The starting design was a nanobody modelled against dihydroorotate dehydrogenase from Alphaproteobacteria, lying along a target strand and reaching the helices beside it. All structures and binding changes described here were predicted by computation, not observed.

Target: MAYIYKIVPRNEWVEAEKLGLYNGSDIDAQDGFIHFSQEEQVADTANKHFRNQKDLLLICVDTHALDQNVLKYEISRGGALFPHLYGVLPLKSIVKIQEFLSDENGYFSFKERDD

Starting nanobody: EVQLVESGGGVVQPGGSLRLSCAASGFTFIEYVMSWVRQAPGKGPEWVSSILDLLGTTMYADSVKGRFTISRDNSKNTLYLQMNSLRPEDTALYYCAKDRAAYGRFRRSSQGTLVTVSS

Structure prediction before any mutation:
């Protein structure tokens, strides 16, 4: 898949833009790589780890703009392969940034648009 | 359908200035990182500058930093590039891009606007 996704609290992303690069969350730092989701993994990740949270952004990244030697797809939650970036996320790899909102019951859904 | 239409190019002397515009339609402009890319005759595409929307964070290639300024007007779906202190090596076809700006792979979907810097 050409795109991978990161759910990021707005305040965390604002700091990344001020710094000029994104180093990942505190958990990413502890694990040694930035956790991403493929399109079909976004909603489940949001509902398991970000449920009822507000002010989230969904960061869309073009994998072709990343160093392929540090982007790895590894088995994680549920035995599925998840994208892991062993390095910083360069801001120039970002395709779009959108507000990521839950429904009235606090649940997230996601499907990439065809544009 | 996605459309990007560049304008503002022309012939200018070294040290001169030009302002490029890119009119965008067919997508949710405010959601996208927008970029300028240039291609000199006989050369591959070169990333020039990008602008993120959330805070308006800007990025520039070293070769243009301090001379070029990228900006956007989300109410007009328009991207701009202010080019000052132009040099002969800035001569190129300039075009804008919505998907991916940089390093390695470009998909050009527009005609671009030609900038020629010559004494």
């Amino acid at each position: 898949m050409a795109y991978i996704y990161k759910i990021v609290p707005r305040n965390e992303w604002v700091e990344a833009e001020k710094l000029g690069l994104y180093n990942g969350s505190d958990i990413d730092a502890q694990d040694g790589f930035i956790h991403f989701s493929q399109e079909e993994q976004v909603a489940d990740t949001a509902n398991k780890h970000f449920r009822n949270q507000k002010d989230l952004l969904l960061i869309c990244v073009d994998t072709h703009a990343l160093d392929q030697n540090v982007l790895k797809y590894e088995i994680s939650r549920g035995g599925a392969l998840f994208p892991h970036l062993y390095g910083v996320l360069p801001l120039k790899s970002i395709v779009k940034i959108q507000e990521f909102l839950s429904d009235e019951n606090g649940y997230f859904s996601f499907k990439e648009r065809d544009d | 359908e996605v459309q990007l239409v560049e304008s503002g190019g022309g012939v200018v002397q070294p040290g001169g200035s030009l302002r490029l515009s890119c009119a965008a339609s067919g997508f949710t402009f405010i959601e996208y990182v927008m970029s300028w890319v240039r291609q000199a005759p006989g050369k591959g595409p070169e990333w020039v500058s990008s602008i993120l929307d959330l805070l308006g964070t800007t990025m520039y290639a070293d070769s243009v930093k301090g001379r070029f300024t990228i900006s956007r007007d989300n109410s007009k779906n328009t991207l701009y590039l202010q080019m000052n202190s132009l040099r002969p090596e800035d001569t190129a076809l300039y075009y804008c891009a919505k998907d991916r700006a940089a390093y390695g792979r470009f998909r050009r979907s527009s005609q671009g606007t030609l900038v020629t810097v010559s004494s």

Residues are numbered sequentially along each chain, not by an antibody scheme. Binder Glu31 and Val33 made backbone-to-backbone hydrogen bonds with target Ile97 and Val95, and Glu31 formed a salt bridge with target Arg113. Between them, binder Tyr32 rested on the strand. Binder Leu52, Leu55 and Thr57 gathered around target Glu17, while binder Met59, Arg100 and Arg105 met target Leu91, Asp62 and His64, respectively. Each variant was made from the template, the best design up to that point.

## Y103H

In silico, Y103H left affinity for the target about the same, and the template was kept. Binder Tyr103 had only grazed target His64, and histidine brushed His64 and Ala65, so there was apparently little to lose. Binder Val2 also gained a contact with target Asp115.

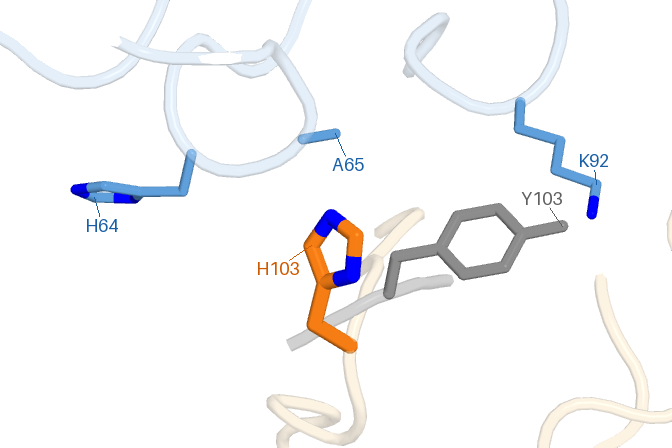
Y103H, with the old side chain in gray, the new one in orange, and target His64, Ala65 and Lys92 in blue. The close-ups each come from a single predicted structure, whose polar contacts are dashed; the description keeps to bonds found in a majority of the models.

## M59G

The M59G mutant was predicted to bind far less avidly than the template. Binder Met59 had lain against target Leu91 and Lys92, and with glycine the complex could not be modelled reliably. Removing the side chain probably cost a hydrophobic contact and may have loosened the binder's backbone.

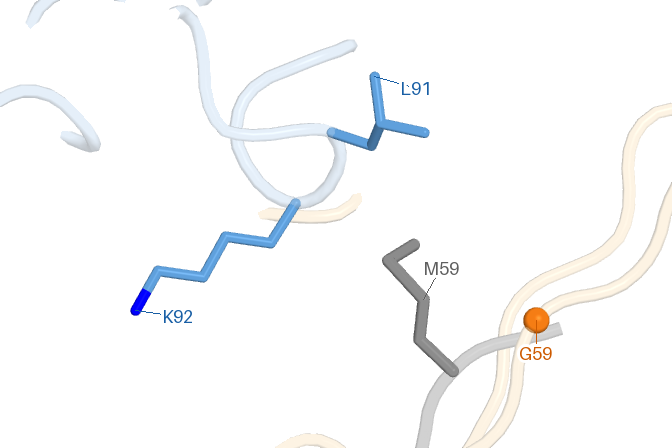
M59G beside target Leu91 and Lys92.

## Y32L

For Y32L, computed binding was much lower than the template's. Binder Tyr32 had covered target Val95 and Lys96 and hydrogen-bonded to Asp115, whereas the variant had no dependable placement. Leucine is hydrophobic, but it lacks the flat ring and the hydroxyl, either of which may have mattered.

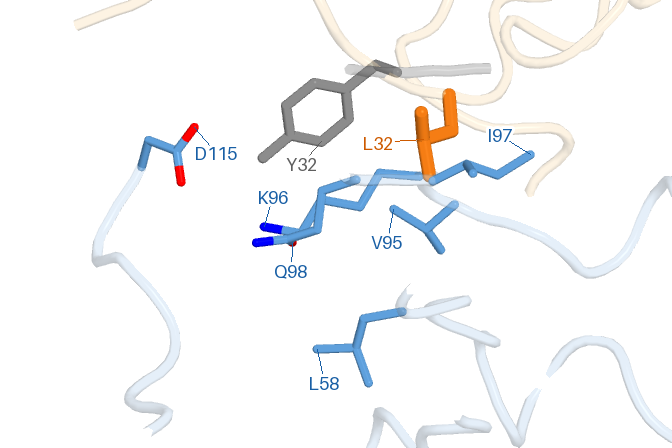
Y32L laid onto the template's pose, near target Val95, Lys96 and Asp115.

## T57R

After T57R, the binder was expected to hold the target more loosely than the template did. Binder Thr57 had hydrogen-bonded to target Glu17. Arginine leaned on that glutamate without forming a salt bridge, although the backbone of binder Leu55 gained a hydrogen bond to it. A short, well-placed hydroxyl seemed to suit the site better than a long cation.

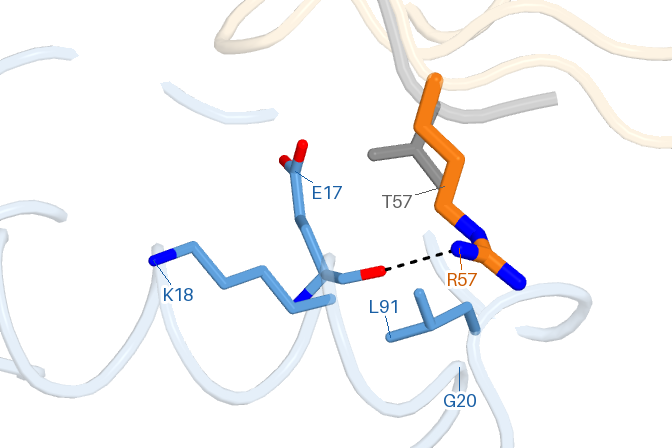
T57R with target Glu17, Lys18 and Leu91.

## R100K

In the model, R100K made little difference to affinity and was not kept. Binder Arg100 had formed a salt bridge with target Asp62, while lysine lay against target Lys92 and Ile94. Either the new contacts compensated or the bridge had contributed little.

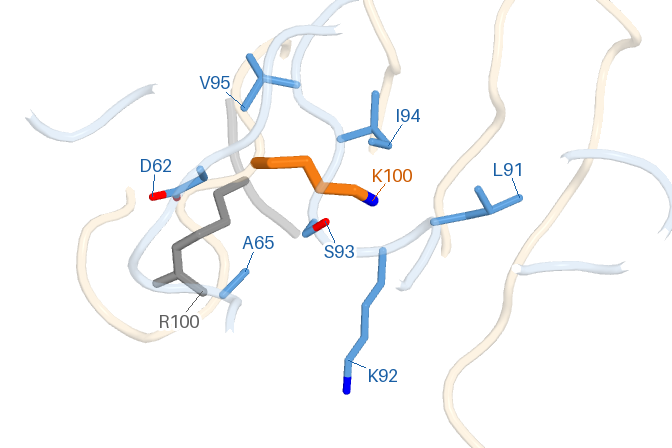
R100K with target Asp62, Lys92 and Ile94.

## L54V

The L54V mutant was predicted to bind much as the template did, and was set aside. Binder Leu54 had skimmed target Arg10, Trp13, Val14, Glu17 and Leu57. Valine settled against target Trp13 and Ile97, and the backbone of binder Leu55 gained a hydrogen bond to target Glu17. A smaller hydrophobic residue appeared adequate.

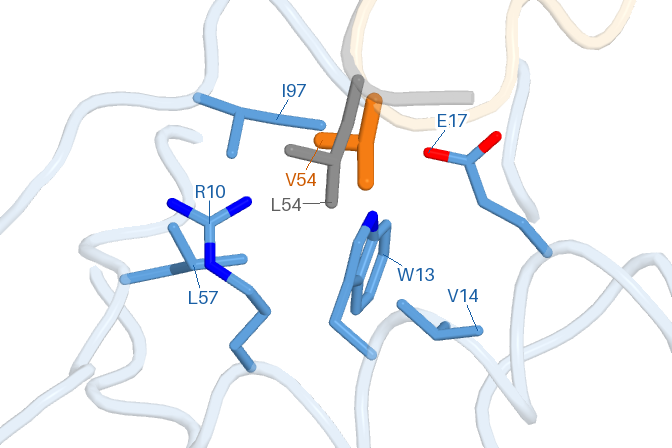
L54V among target Trp13, Glu17, Leu57 and Ile97.

## L54Q

For L54Q, predicted binding was lower than the template's. Of the leucine's light contacts, glutamine retained only target Arg10, and binder Asp53 now sat close to the like-charged target Glu17. Both that repulsion and a polar amide beside a largely hydrophobic patch could have contributed.

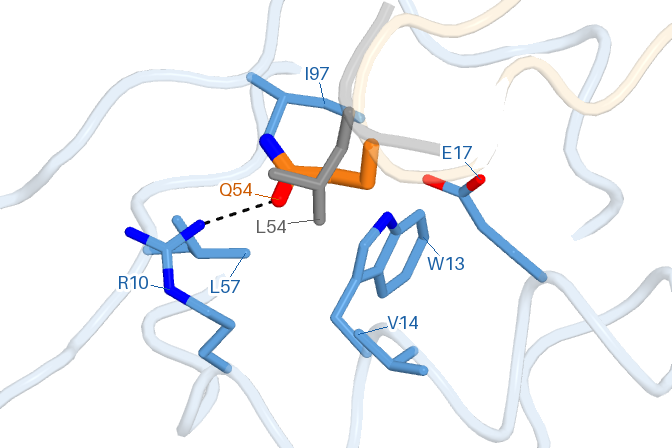
L54Q among target Arg10, Trp13, Glu17 and Ile97.

## D99N

After D99N, the modelled binder held on about as tightly as the template, which stayed in place. Aspartate and asparagine both made only glancing contact with target Tyr3 and Val95, suggesting that the negative charge at this position mattered little.

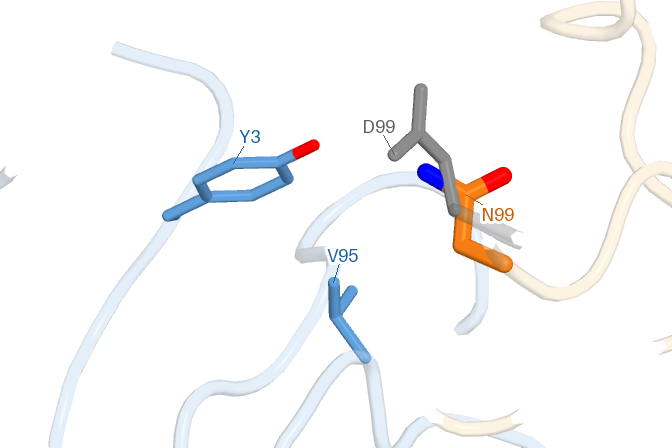
D99N near target Tyr3 and Val95.

## F27E

In silico, F27E lowered affinity sharply. Binder Phe27 had made no consistent contact with the target, yet the variant could not be placed with confidence, so lost contacts did not explain the result. This phenylalanine often supports a nanobody's first binding loop from within, and a charge there may have disturbed the nearby strand-pairing residues.

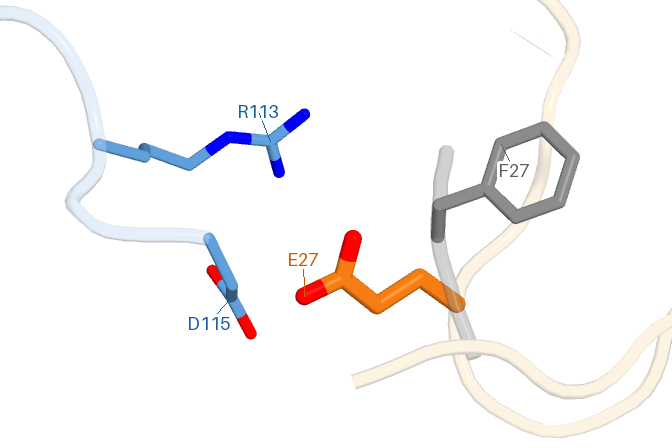
F27E with target Arg113 and Asp115.

## Y32D

The Y32D mutant was computed to bind far more weakly than the template, and no convincing complex emerged. Aspartate removed the ring that had rested on target Val95 and Lys96. It also replaced a hydrogen-bond donor to target Asp115 with a charge likely to repel it.

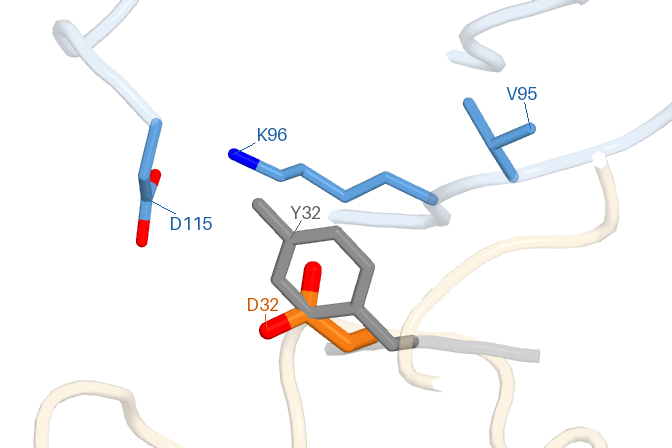
Y32D beside target Val95, Lys96 and Asp115.

## V33T

For V33T, predicted binding was steady, and valine was retained. Binder Val33 had nestled against target Ile94 and Val95. Threonine kept the backbone pairing with Val95 and exchanged the packing for a hydrogen bond to the Ile94 backbone, while the backbone of binder Leu55 gained one to target Glu17. Its valine-like shape probably made it acceptable.

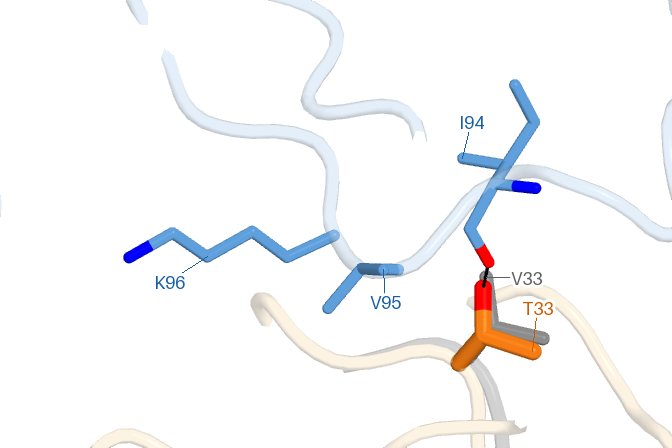
V33T against target Ile94, Val95 and Lys96.

## L52G

After L52G, the binder's predicted hold was far looser than the template's. Binder Leu52 had spanned target Glu17 on the helix and Ile97 on the strand, and without it the binding position became uncertain. Glycine presumably left a gap between the two and made the loop more flexible.

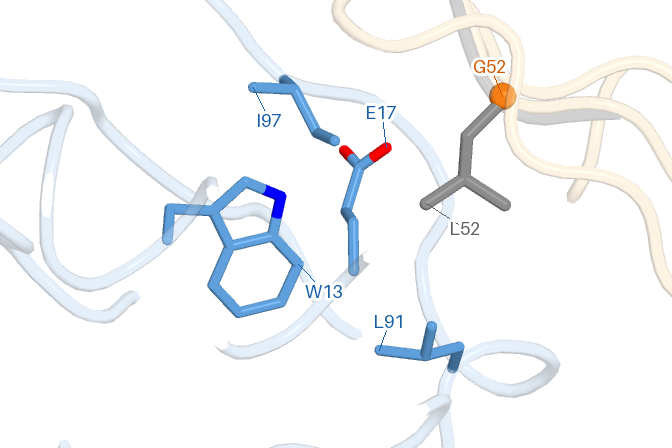
L52G laid onto the template's pose, with target Trp13, Glu17, Leu91 and Ile97.

## R100F

In silico, R100F raised affinity, and this variant became the template. The salt bridge from binder Arg100 to target Asp62 was lost and phenylalanine found no regular partner, so the contacts did not account for the gain. Together with R100K, this suggested that the bridge was dispensable.

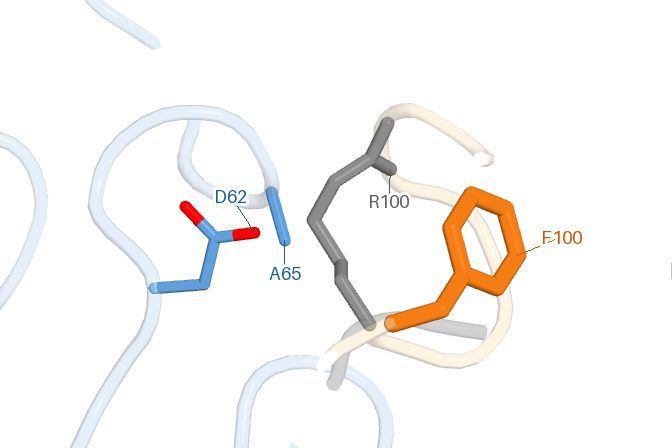
R100F near target Asp62 and Ala65.

## D99M

The D99M mutant was predicted to bind less avidly than the new template carrying Phe100. Methionine pressed on target Val95, which binder Asp99 had only brushed, and binder Arg105 gained a hydrogen bond to target His64. These added contacts did not explain the loss. Since asparagine had been tolerated earlier, the binder's loop may prefer a small polar residue here.

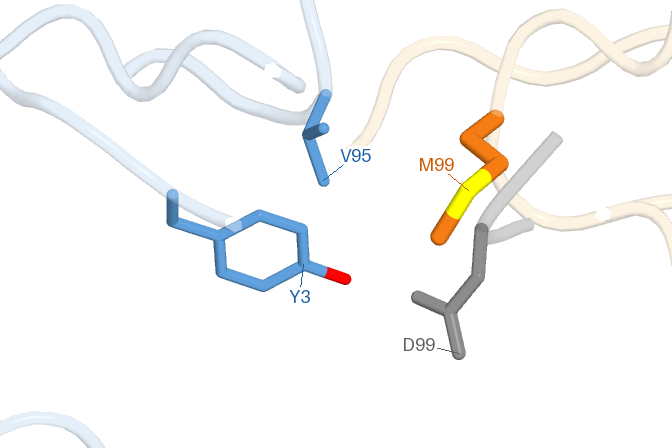
D99M near target Tyr3 and Val95, with the old binder laid onto the new pose.

## V33I

For V33I, modelled binding fell below the template's. Isoleucine kept both the packing against target Ile94 and Val95 and the backbone hydrogen bond, leaving no obvious cause. Given that threonine had been tolerated, the extra carbon may have crowded a site suited to valine's size.

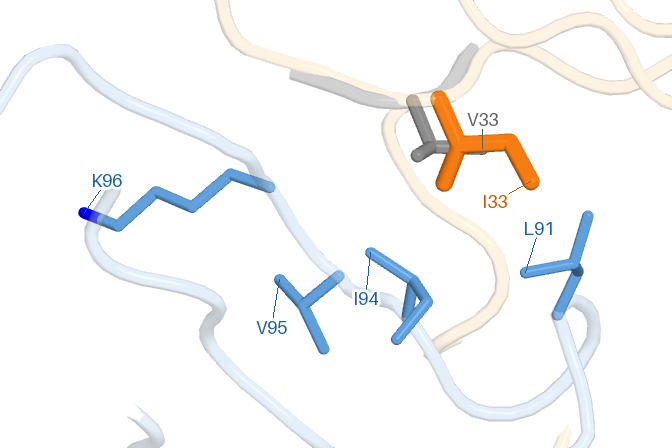
V33I against target Leu91, Ile94 and Val95.

## Y103G

After Y103G, the binder was expected to hold on about as tightly as the template, and tyrosine stayed. In this template, binder Tyr103 lay against target Lys92 and hydrogen-bonded to it. Glycine merely grazed target His64 and Ala65, and binder Tyr32 lost its packing with target Val95. As with Y103H, the side chain seemed to add little.

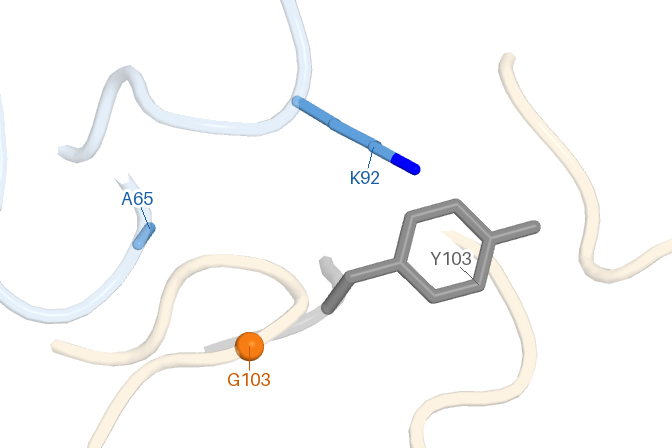
Y103G with target Ala65 and Lys92.

## A102I

In the model, A102I reduced affinity. Binder Ala102 had no persistent target contact. Isoleucine reached target Lys92, but binder Glu31 lost its contact with target Gln98, so the added bulk may have shifted the binder along the strand.

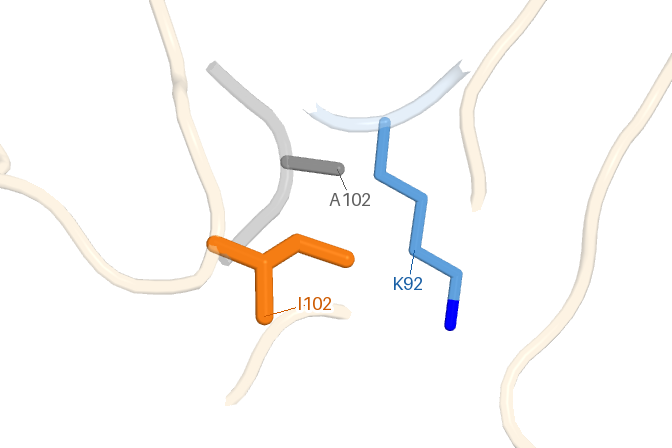
A102I beside target Lys92.

## D53P

The D53P mutant was predicted to bind more avidly than the template, and replaced it. Binder Asp53 had made no lasting target contact, whereas proline sat against target Ile97. The gain could have come from that hydrophobic contact, a stiffer loop, or the removal of a negative charge near target Glu17.

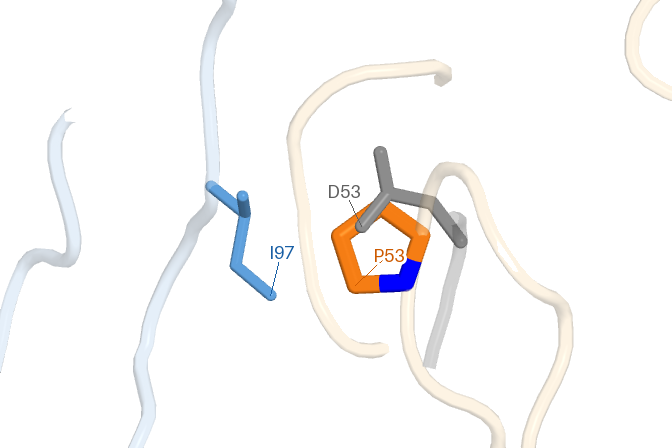
D53P beside target Ile97.

## The final design

The best design carried R100F and D53P and was predicted to bind far better than the start, with a confidently modelled interface.

Final nanobody: EVQLVESGGGVVQPGGSLRLSCAASGFTFIEYVMSWVRQAPGKGPEWVSSILPLLGTTMYADSVKGRFTISRDNSKNTLYLQMNSLRPEDTALYYCAKDFAAYGRFRRSSQGTLVTVSS

The strand pairing persisted, and binder Pro53 and Leu54 both lay against target Ile97. Binder Phe100, Ala102 and Tyr103 clustered on target Lys92, while binder Phe27 and Thr28 engaged target Asp115.

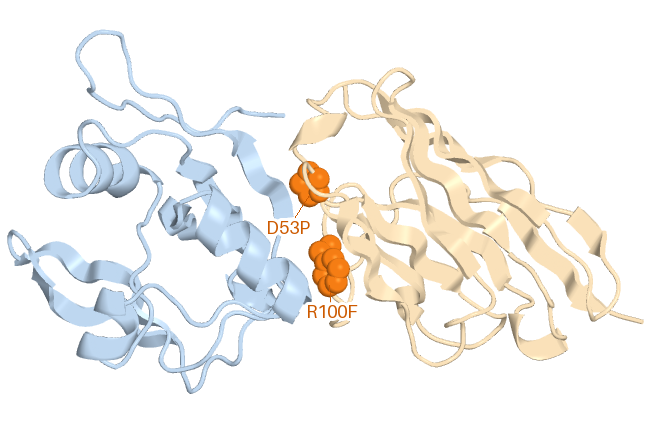
The final complex, with the target in pale blue, the binder in pale orange, and the side chains changed by R100F and D53P as orange spheres.

## What this target wants

The predictions favored a binder whose backbone paired with target Val95 and Ile97, supported by tyrosine at binder position 32 and a valine-sized residue at 33. They favored hydrophobic side chains around that strand: Leu52, Pro53 and leucine or valine at 54 toward target Ile97, and Met59 on target Leu91 and Lys92. Target Glu17 was better served by binder Thr57 than by arginine. At binder position 100, phenylalanine was preferred to a positive charge, while 103 was permissive.

The changes most disfavored in the binder were glycine at 52 or 59, leucine or aspartate at 32, and glutamate in place of Phe27. The predictions also argued against glutamine at 54 and larger hydrophobic residues at 33, 99 or 102, even where these added a contact.